# A minibinder against a peptidase M23 domain

The target was a peptidase M23 domain-containing protein from Didymodactylos carnosus.

Target sequence: MVFAIEGRHHAHAGHSSLFRGRRGPLQDAFQPPVPYDNCCIRRSIQARYSHAGVDINCTPASVGVVAMGDGDVVEACDGQVVGGAYTCAQGGNYVKIKYIVGDKPLYVFYFHLAQGSVAVLAGTRVKKGTQVGMIGTTGLSTGLHLDVTAQTNQGPADGLYNPTSIVDFRTFLEMDNWKAC

Starting binder: QTLEDFYEEDESPEERQEIIDEALELLRVFYRAQGGSPDTPIPPEIVEEFLQFLRRNGAILLAELVEAILREQ

Folding the sequences together gives this model.
Amino acid sequence: MVFAIEGRHHAHAGHSSLFRGRRGPLQDAFQPPVPYDNCCIRRSIQARYSHAGVDINCTPASVGVVAMGDGDVVEACDGQVVGGAYTCAQGGNYVKIKYIVGDKPLYVFYFHLAQGSVAVLAGTRVKKGTQVGMIGTTGLSTGLHLDVTAQTNQGPADGLYNPTSIVDFRTFLEMDNWKAC
Amino acid sequence: QTLEDFYEEDESPEERQEIIDEALELLRVFYRAQGGSPDTPIPPEIVEEFLQFLRRNGAILLAELVEAILREQ
Repeated sequence: MVFAIEGRHHAHAGHSSLFRGRRGPLQDAFQPPVPYDNCCIRRSIQARYSHAGVDINCTPASVGVVAMGDGDVVEACDGQVVGGAYTCAQGGNYVKIKYIVGDKPLYVFYFHLAQGSVAVLAGTRVKKGTQVGMIGTTGLSTGLHLDVTAQTNQGPADGLYNPTSIVDFRTFLEMDNWKAC
Repeated sequence: QTLEDFYEEDESPEERQEIIDEALELLRVFYRAQGGSPDTPIPPEIVEEFLQFLRRNGAILLAELVEAILREQ
């Protein structure tokens, strides 16, 4: 897949005649949004149950959440308290970042962020690894975890399933299998 | 619809129970956000509000799952 535009000469196609459709590696452009070694998958995407994101638990339970890559912050909302009204979203406090993957947009939501922890502003650009918040349990959440919801359209998402556009964010990292909790 | 309609053949009984438990816990989280006590039965009107909330937010299959769970309990 083509993922990064190298700022140097492309050995082509041509030349790359020994090189089949050279692509920048996904792992260079993207990284896990949490400390991978200390985290596990609590729950995968399940279309049958309207679960649109990937739920991640970590040790310690609340860690920093970072932007997976360079991107534009499209939405950022904070101020929602645990057990309170959903003033941001049913996904709680969140950040939505637009990334480009293979010349196509990918919109990634980081849901359930801890109150007061959202660290970026809508309308700004961030670099890979920029902290966007901390794992919390705000919104419709059963306990401390991060919900990473990724979709190919820019339309609104509520943190719940949308079968026409939902993708698993892990496919863009090309890492070893994340351990199950 | 029945609960059996939601299962896949490759799911263990434990995996099926985890899905049911999570769906019911989401209902309890919703109830607590409405001021409900964790130790009281959830009123039927709150259940209906939760189902409408899920449907308004596009979670149609989850709403149907919750209905099927409650019907079979």

All structures and binding outcomes here were predicted by computation, and none was checked by experiment.

## The binder's N-terminal loop and helix 1

The first mutant, Glu11→Tyr/Glu18→Phe/Arg32→Leu, sharply reduced predicted binding and could not be placed reliably on the target. Glu11, in the binder's N-terminal loop, had formed a salt bridge with target Arg48, whereas Glu18 and Arg32 in helix 1 had made little contact. Losing that bridge may have mattered, but the mutations were not separated.

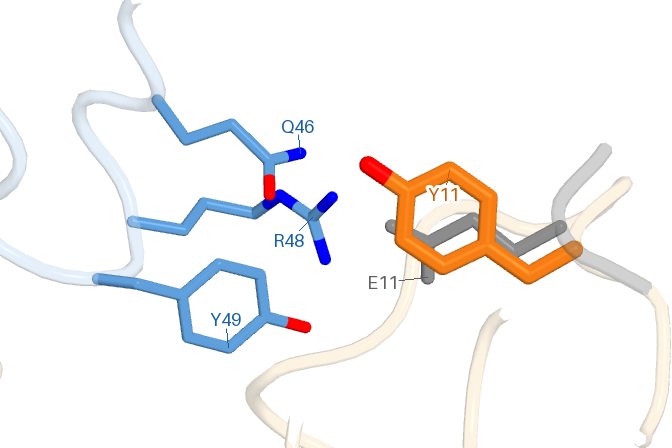
Glu11→Tyr overlaid on the earlier pose near target Gln46, Arg48 and Tyr49, with the old side chain gray, the new one orange and target residues blue. In every panel, a dashed line is a polar contact in that particular model; the text follows the consensus of the predictions, so the two can differ.

Glu22→Trp left predicted binding essentially unchanged. This helix 1 glutamate had paired with target Arg42, hydrogen-bonded to Thr142 and rested against Arg43. The indole instead lay against the target's Met1, Arg43, Tyr49 and His51, apparently trading polar bonds for packing of similar value. The starting binder remained the working design.

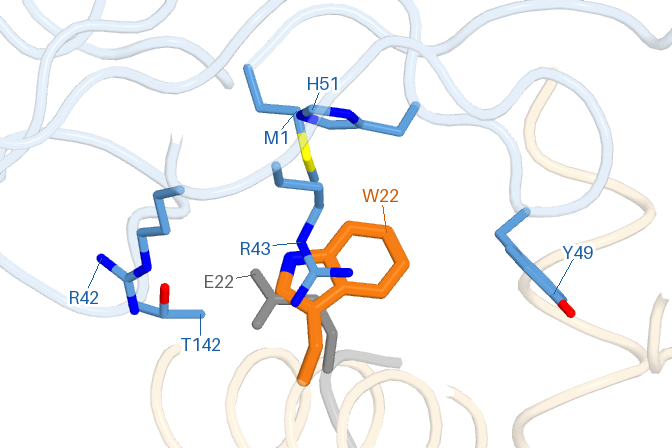
Glu22→Trp with target Met1, Arg42, Arg43, Tyr49, His51 and Thr142.

With Glu8→Asp/Glu22→Trp/Asn57→His, computed binding went up, and this mutant became the working design. Asp8 preserved the loop's salt bridge to target Arg48, and Trp22 met target Arg43 and His51. In helix 2, His57 settled against target Gln90 and Asp158, which asparagine had only grazed. Binder Glu11 shifted from target Arg48 to Tyr49, while binder Glu18 gained a salt bridge to target Arg43. Since Trp22 alone had been neutral, the gain probably required at least one of its companions.

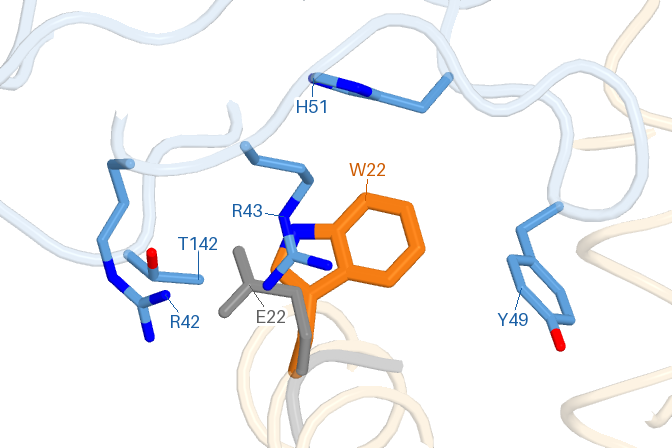
Glu22→Trp with target Arg42, Arg43, Tyr49, His51 and Thr142.

## Helix 2 and the target's arginine pair

Glu11→Gln/Phe30→Glu/Phe53→Trp was computed to be strongly unfavorable, yielding no dependable model of the complex. Binder Glu11 had hydrogen-bonded to target Tyr49, and both Phe30 in helix 1 and Phe53 in helix 2 had leaned on target Tyr86. Placing a charge and a larger ring beside that tyrosine could have spoiled the aromatic packing.

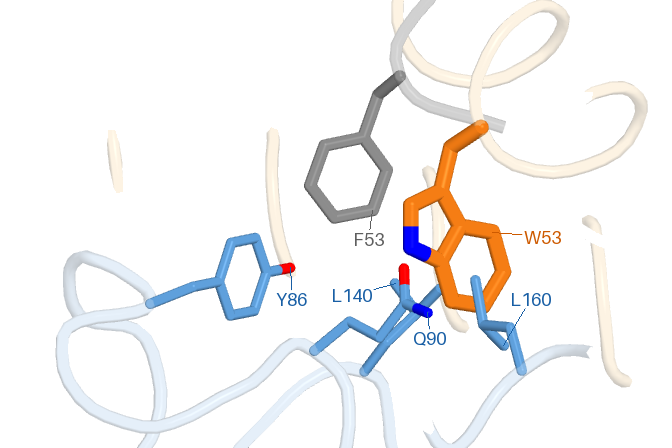
Phe53→Trp overlaid on the earlier pose near target Tyr86, Gln90, Leu140 and Leu160.

Predicted binding also fell steeply for Glu11→Ile/Phe53→Tyr/His57→Asn, whose placement was uncertain. Isoleucine could not supply the side-chain hydrogen bond to target Tyr49. Tyrosine added a hydroxyl where binder Phe53 had met target Tyr86 and Gln90, and asparagine removed the ring lying against target Gln90 and Asp158. Any of these could have contributed.

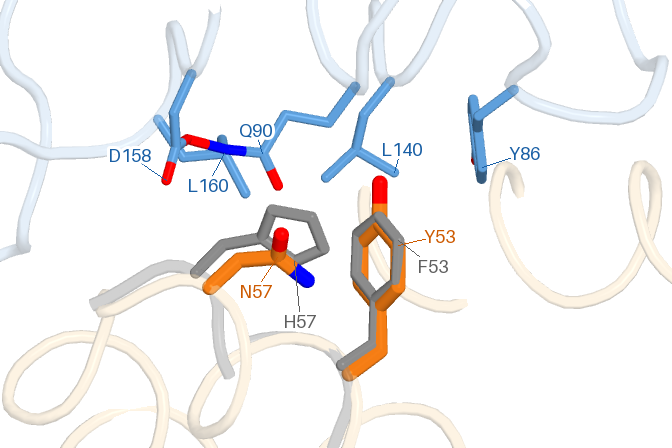
His57→Asn/Phe53→Tyr overlaid on the earlier pose near target Tyr86, Gln90 and Asp158.

Glu18→Tyr alone sent computed binding far down and left the binding mode unresolved. In the working design, this helix 1 carboxylate had bridged Arg42 and Arg43 on a target strand. A neutral ring could not balance their positive charges, which suggested a need for an acid here.

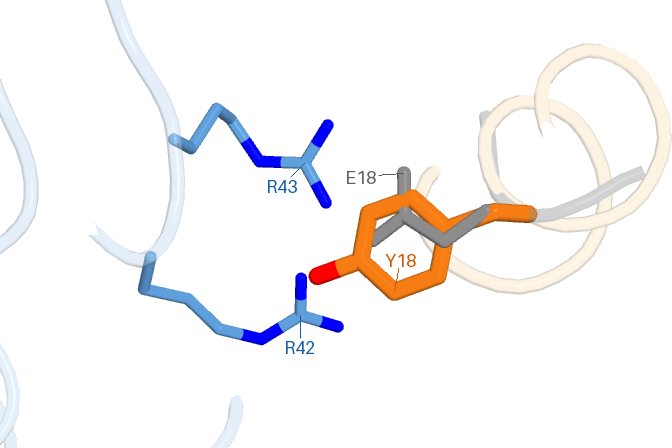
Glu18→Tyr overlaid on the earlier pose near target Arg42 and Arg43.

For Phe53→Leu/His57→Asn/Ala59→Ser, predicted binding was greatly reduced, with no trustworthy arrangement of the chains. Ala59, in a binder loop, had only brushed target Ser50 and Tyr161. The other mutations stripped helix 2 of the rings facing target Tyr86, Gln90 and Asp158, a plausible but unisolated cause.

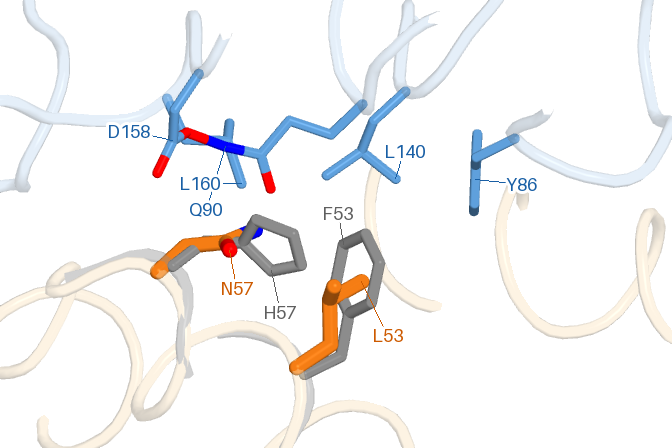
His57→Asn/Phe53→Leu overlaid on the earlier pose near target Tyr86, Gln90 and Asp158.

Tyr7→Phe/Glu18→Asp improved predicted binding and was carried forward. Tyr7, in the binder's loop, had made a backbone hydrogen bond to target Arg48; phenylalanine lay against target Tyr49 instead. Asp18 retained the salt bridges to target Arg42 and Arg43, although binder Asp8 lost its bridge to target Arg48. The benefit could have come from aromatic packing, a shorter and less flexible acid, or both.

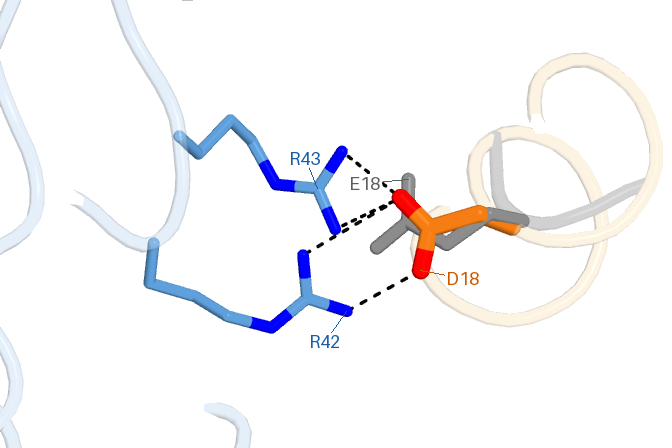
Glu18→Asp with target Arg42 and Arg43.

## Helices 1 and 3 against the target's loops

Glu25→Leu was computed to be highly unfavorable, and no convincing complex emerged. This helix 1 glutamate had rested against target Thr142 without forming a salt bridge. The position may have needed a polar side chain, but the contacts did not explain so large a loss.

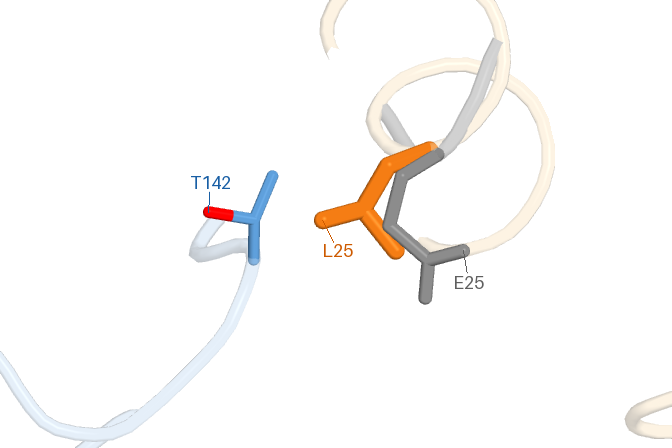
Glu25→Leu overlaid on the earlier pose near target Thr142.

Computed binding went down with Leu62→Phe, in helix 3. Leucine had hydrogen-bonded through its backbone to target Ser50. Phenylalanine reached target Tyr49, but that bond disappeared, as did the packing of binder Leu61 on target Arg48. The larger ring may have nudged the helix out of place.

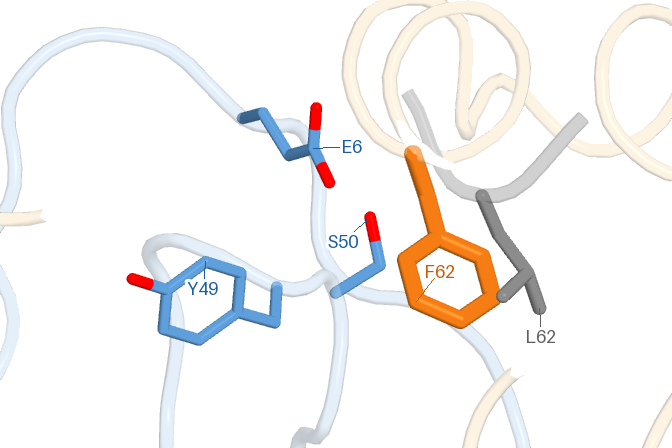
Leu62→Phe with target Glu6, Tyr49 and Ser50.

Leu26→Asp caused a large drop in predicted binding and left the binder without a well-defined position. From helix 1, leucine had covered target Leu140 and Thr142. Burying a carboxylate against that largely nonpolar surface would probably have cost hydration with little in return.

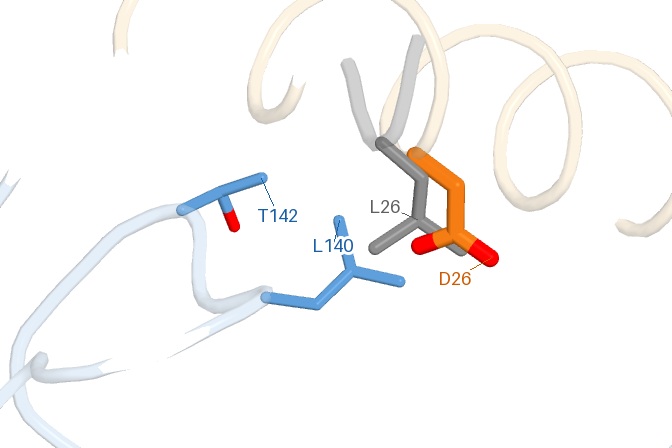
Leu26→Asp with target Leu140 and Thr142.

Ala33→Ser, farther along helix 1, was computed to be favorable and entered the working design. Both residues sat against target Tyr86. Serine added a hydroxyl with little bulk, but no new hydrogen bond to the target appeared, so the gain remained unexplained.

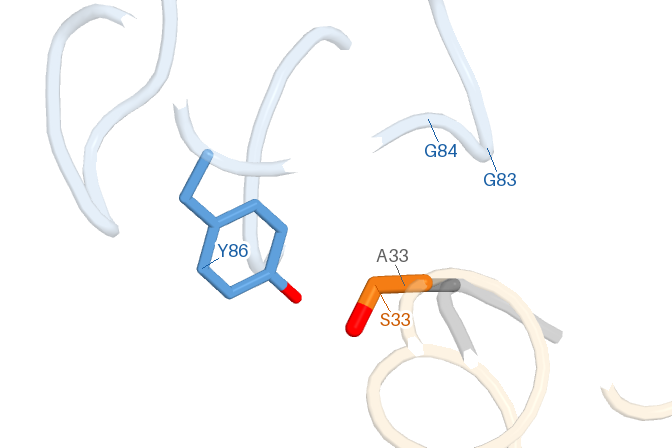
Ala33→Ser with target Gly83, Gly84 and Tyr86.

## The target's nonpolar patches and arginines

Predicted binding was much reduced by Asp18→Asn/Ser33→Ala/Phe50→Leu, for which the docking was unreliable. The mutant neutralized the acid facing target Arg42 and Arg43, reversed the favorable serine mutation, and shrank the helix 2 side chain touching target Leu140. The result fitted a need for charge at binder position 18 without isolating it.

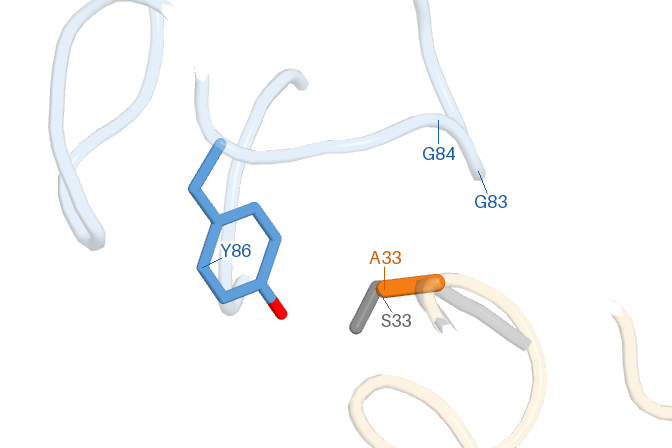
Ser33→Ala overlaid on the earlier pose near target Gly83, Gly84 and Tyr86.

With Phe7→Ile/Val29→Asn/Phe53→Ile, computed binding went down markedly. Binder Ile7 scarcely reached target Tyr49, and Ile53 kept contact with target Tyr86 but lost Gln90. In helix 1, Asn29 gave up valine's contact with target Leu140, hydrogen-bonding to the backbone of target Ser141 and lying against Thr142. Binder His57 also gained a hydrogen bond to target Asp158, yet the new contacts apparently did not repay the lost packing.

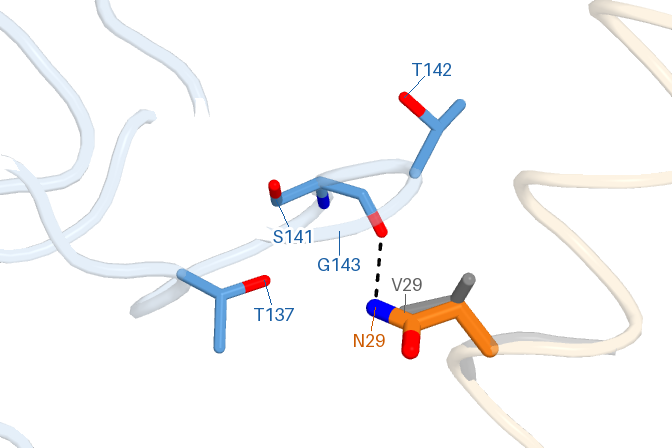
Val29→Asn, with the old binder overlaid on the new pose, near target Ser141 and Thr142.

Phe6→Lys/Ile60→Leu/Leu61→Asn raised computed binding and became the working design. In the binder's loop, Lys6 kept a backbone hydrogen bond to target Arg48 but lost the one to Tyr49. In helix 3, Leu60 stayed marginal to the interface. Asn61 preserved leucine's packing on target Arg48, hydrogen-bonded to the backbone of target Ala47, and used its own backbone to bond to target Ser50. Binder His57 gained a backbone-to-backbone hydrogen bond with target Tyr161. An amide plausibly suited the target loop's available polar groups, though its share of the gain was unknown.

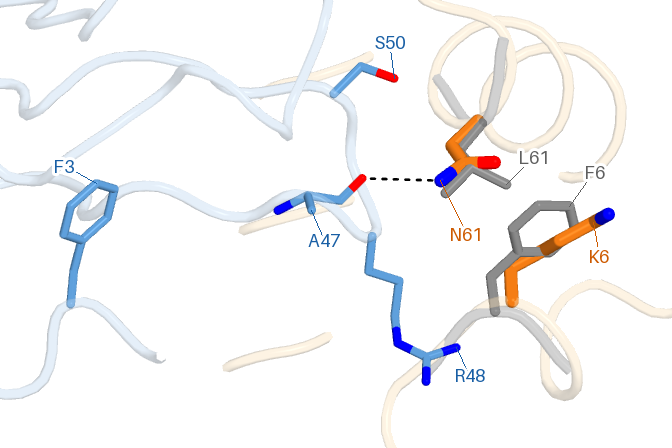
Leu61→Asn/Phe6→Lys with target Phe3, Ala47, Arg48 and Ser50.

Asp18→Trp proved strongly unfavorable in the computation. The indole lay against target Arg43, but the salt bridges to Arg42 and Arg43 were gone, and binder Asp8 lost its contacts with target Arg48 and Tyr49. As with tyrosine, an aromatic ring appeared to be a poor substitute for negative charge.

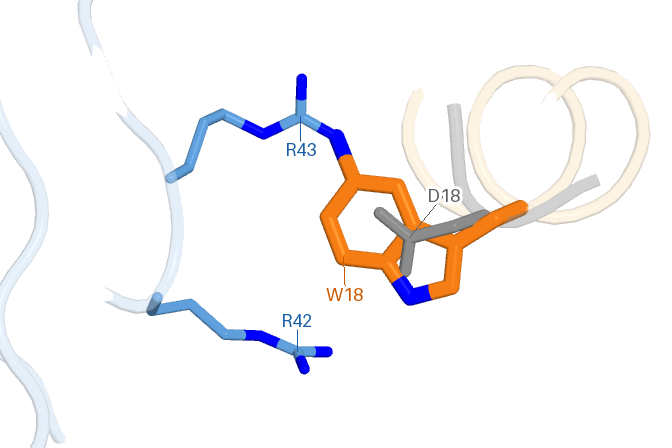
Asp18→Trp with target Arg42 and Arg43.

## The interface as a whole

The best design carried Phe6→Lys/Tyr7→Phe/Glu8→Asp/Glu18→Asp/Glu22→Trp/Ala33→Ser/Asn57→His/Ile60→Leu/Leu61→Asn. Its predicted binding was greatly improved over the start, and its interface was modelled with confidence.

Final binder: QTLEDKFDEDESPEERQDIIDWALELLRVFYRSQGGSPDTPIPPEIVEEFLQFLRRHGALNLAELVEAILREQ

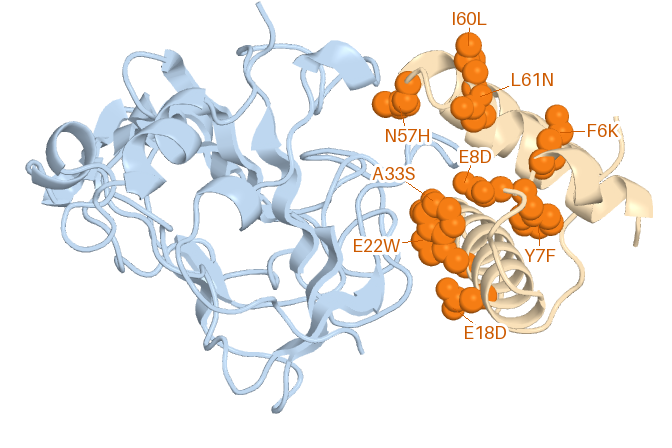
The final complex, with the target pale blue, the binder pale orange and side chains that differ from the start shown as orange spheres.

The predictions favored an acid at binder position 18 facing target Arg42 and Arg43, with Trp22 accommodated nearby. Single mutations also supported binder Leu26 on target Leu140 and Thr142, Glu25 beside target Thr142, Ser33 against target Tyr86, and Leu62 next to target Ser50.

Evidence from combined mutations was less direct. It favored binder Phe7 and Glu11 around target Tyr49, nonpolar Val29 and Phe50 on target Leu140, the rings of Phe53 and His57 toward target Tyr86 and Gln90, and a hydrogen-bonding Asn61 beside target Ala47 and Ser50.

The predictions argued against neutral side chains at binder position 18, leucine at 25, an acid at 26 and a bulky ring at 62. Every mutant that replaced Phe53 also had much lower computed binding, although each carried other mutations.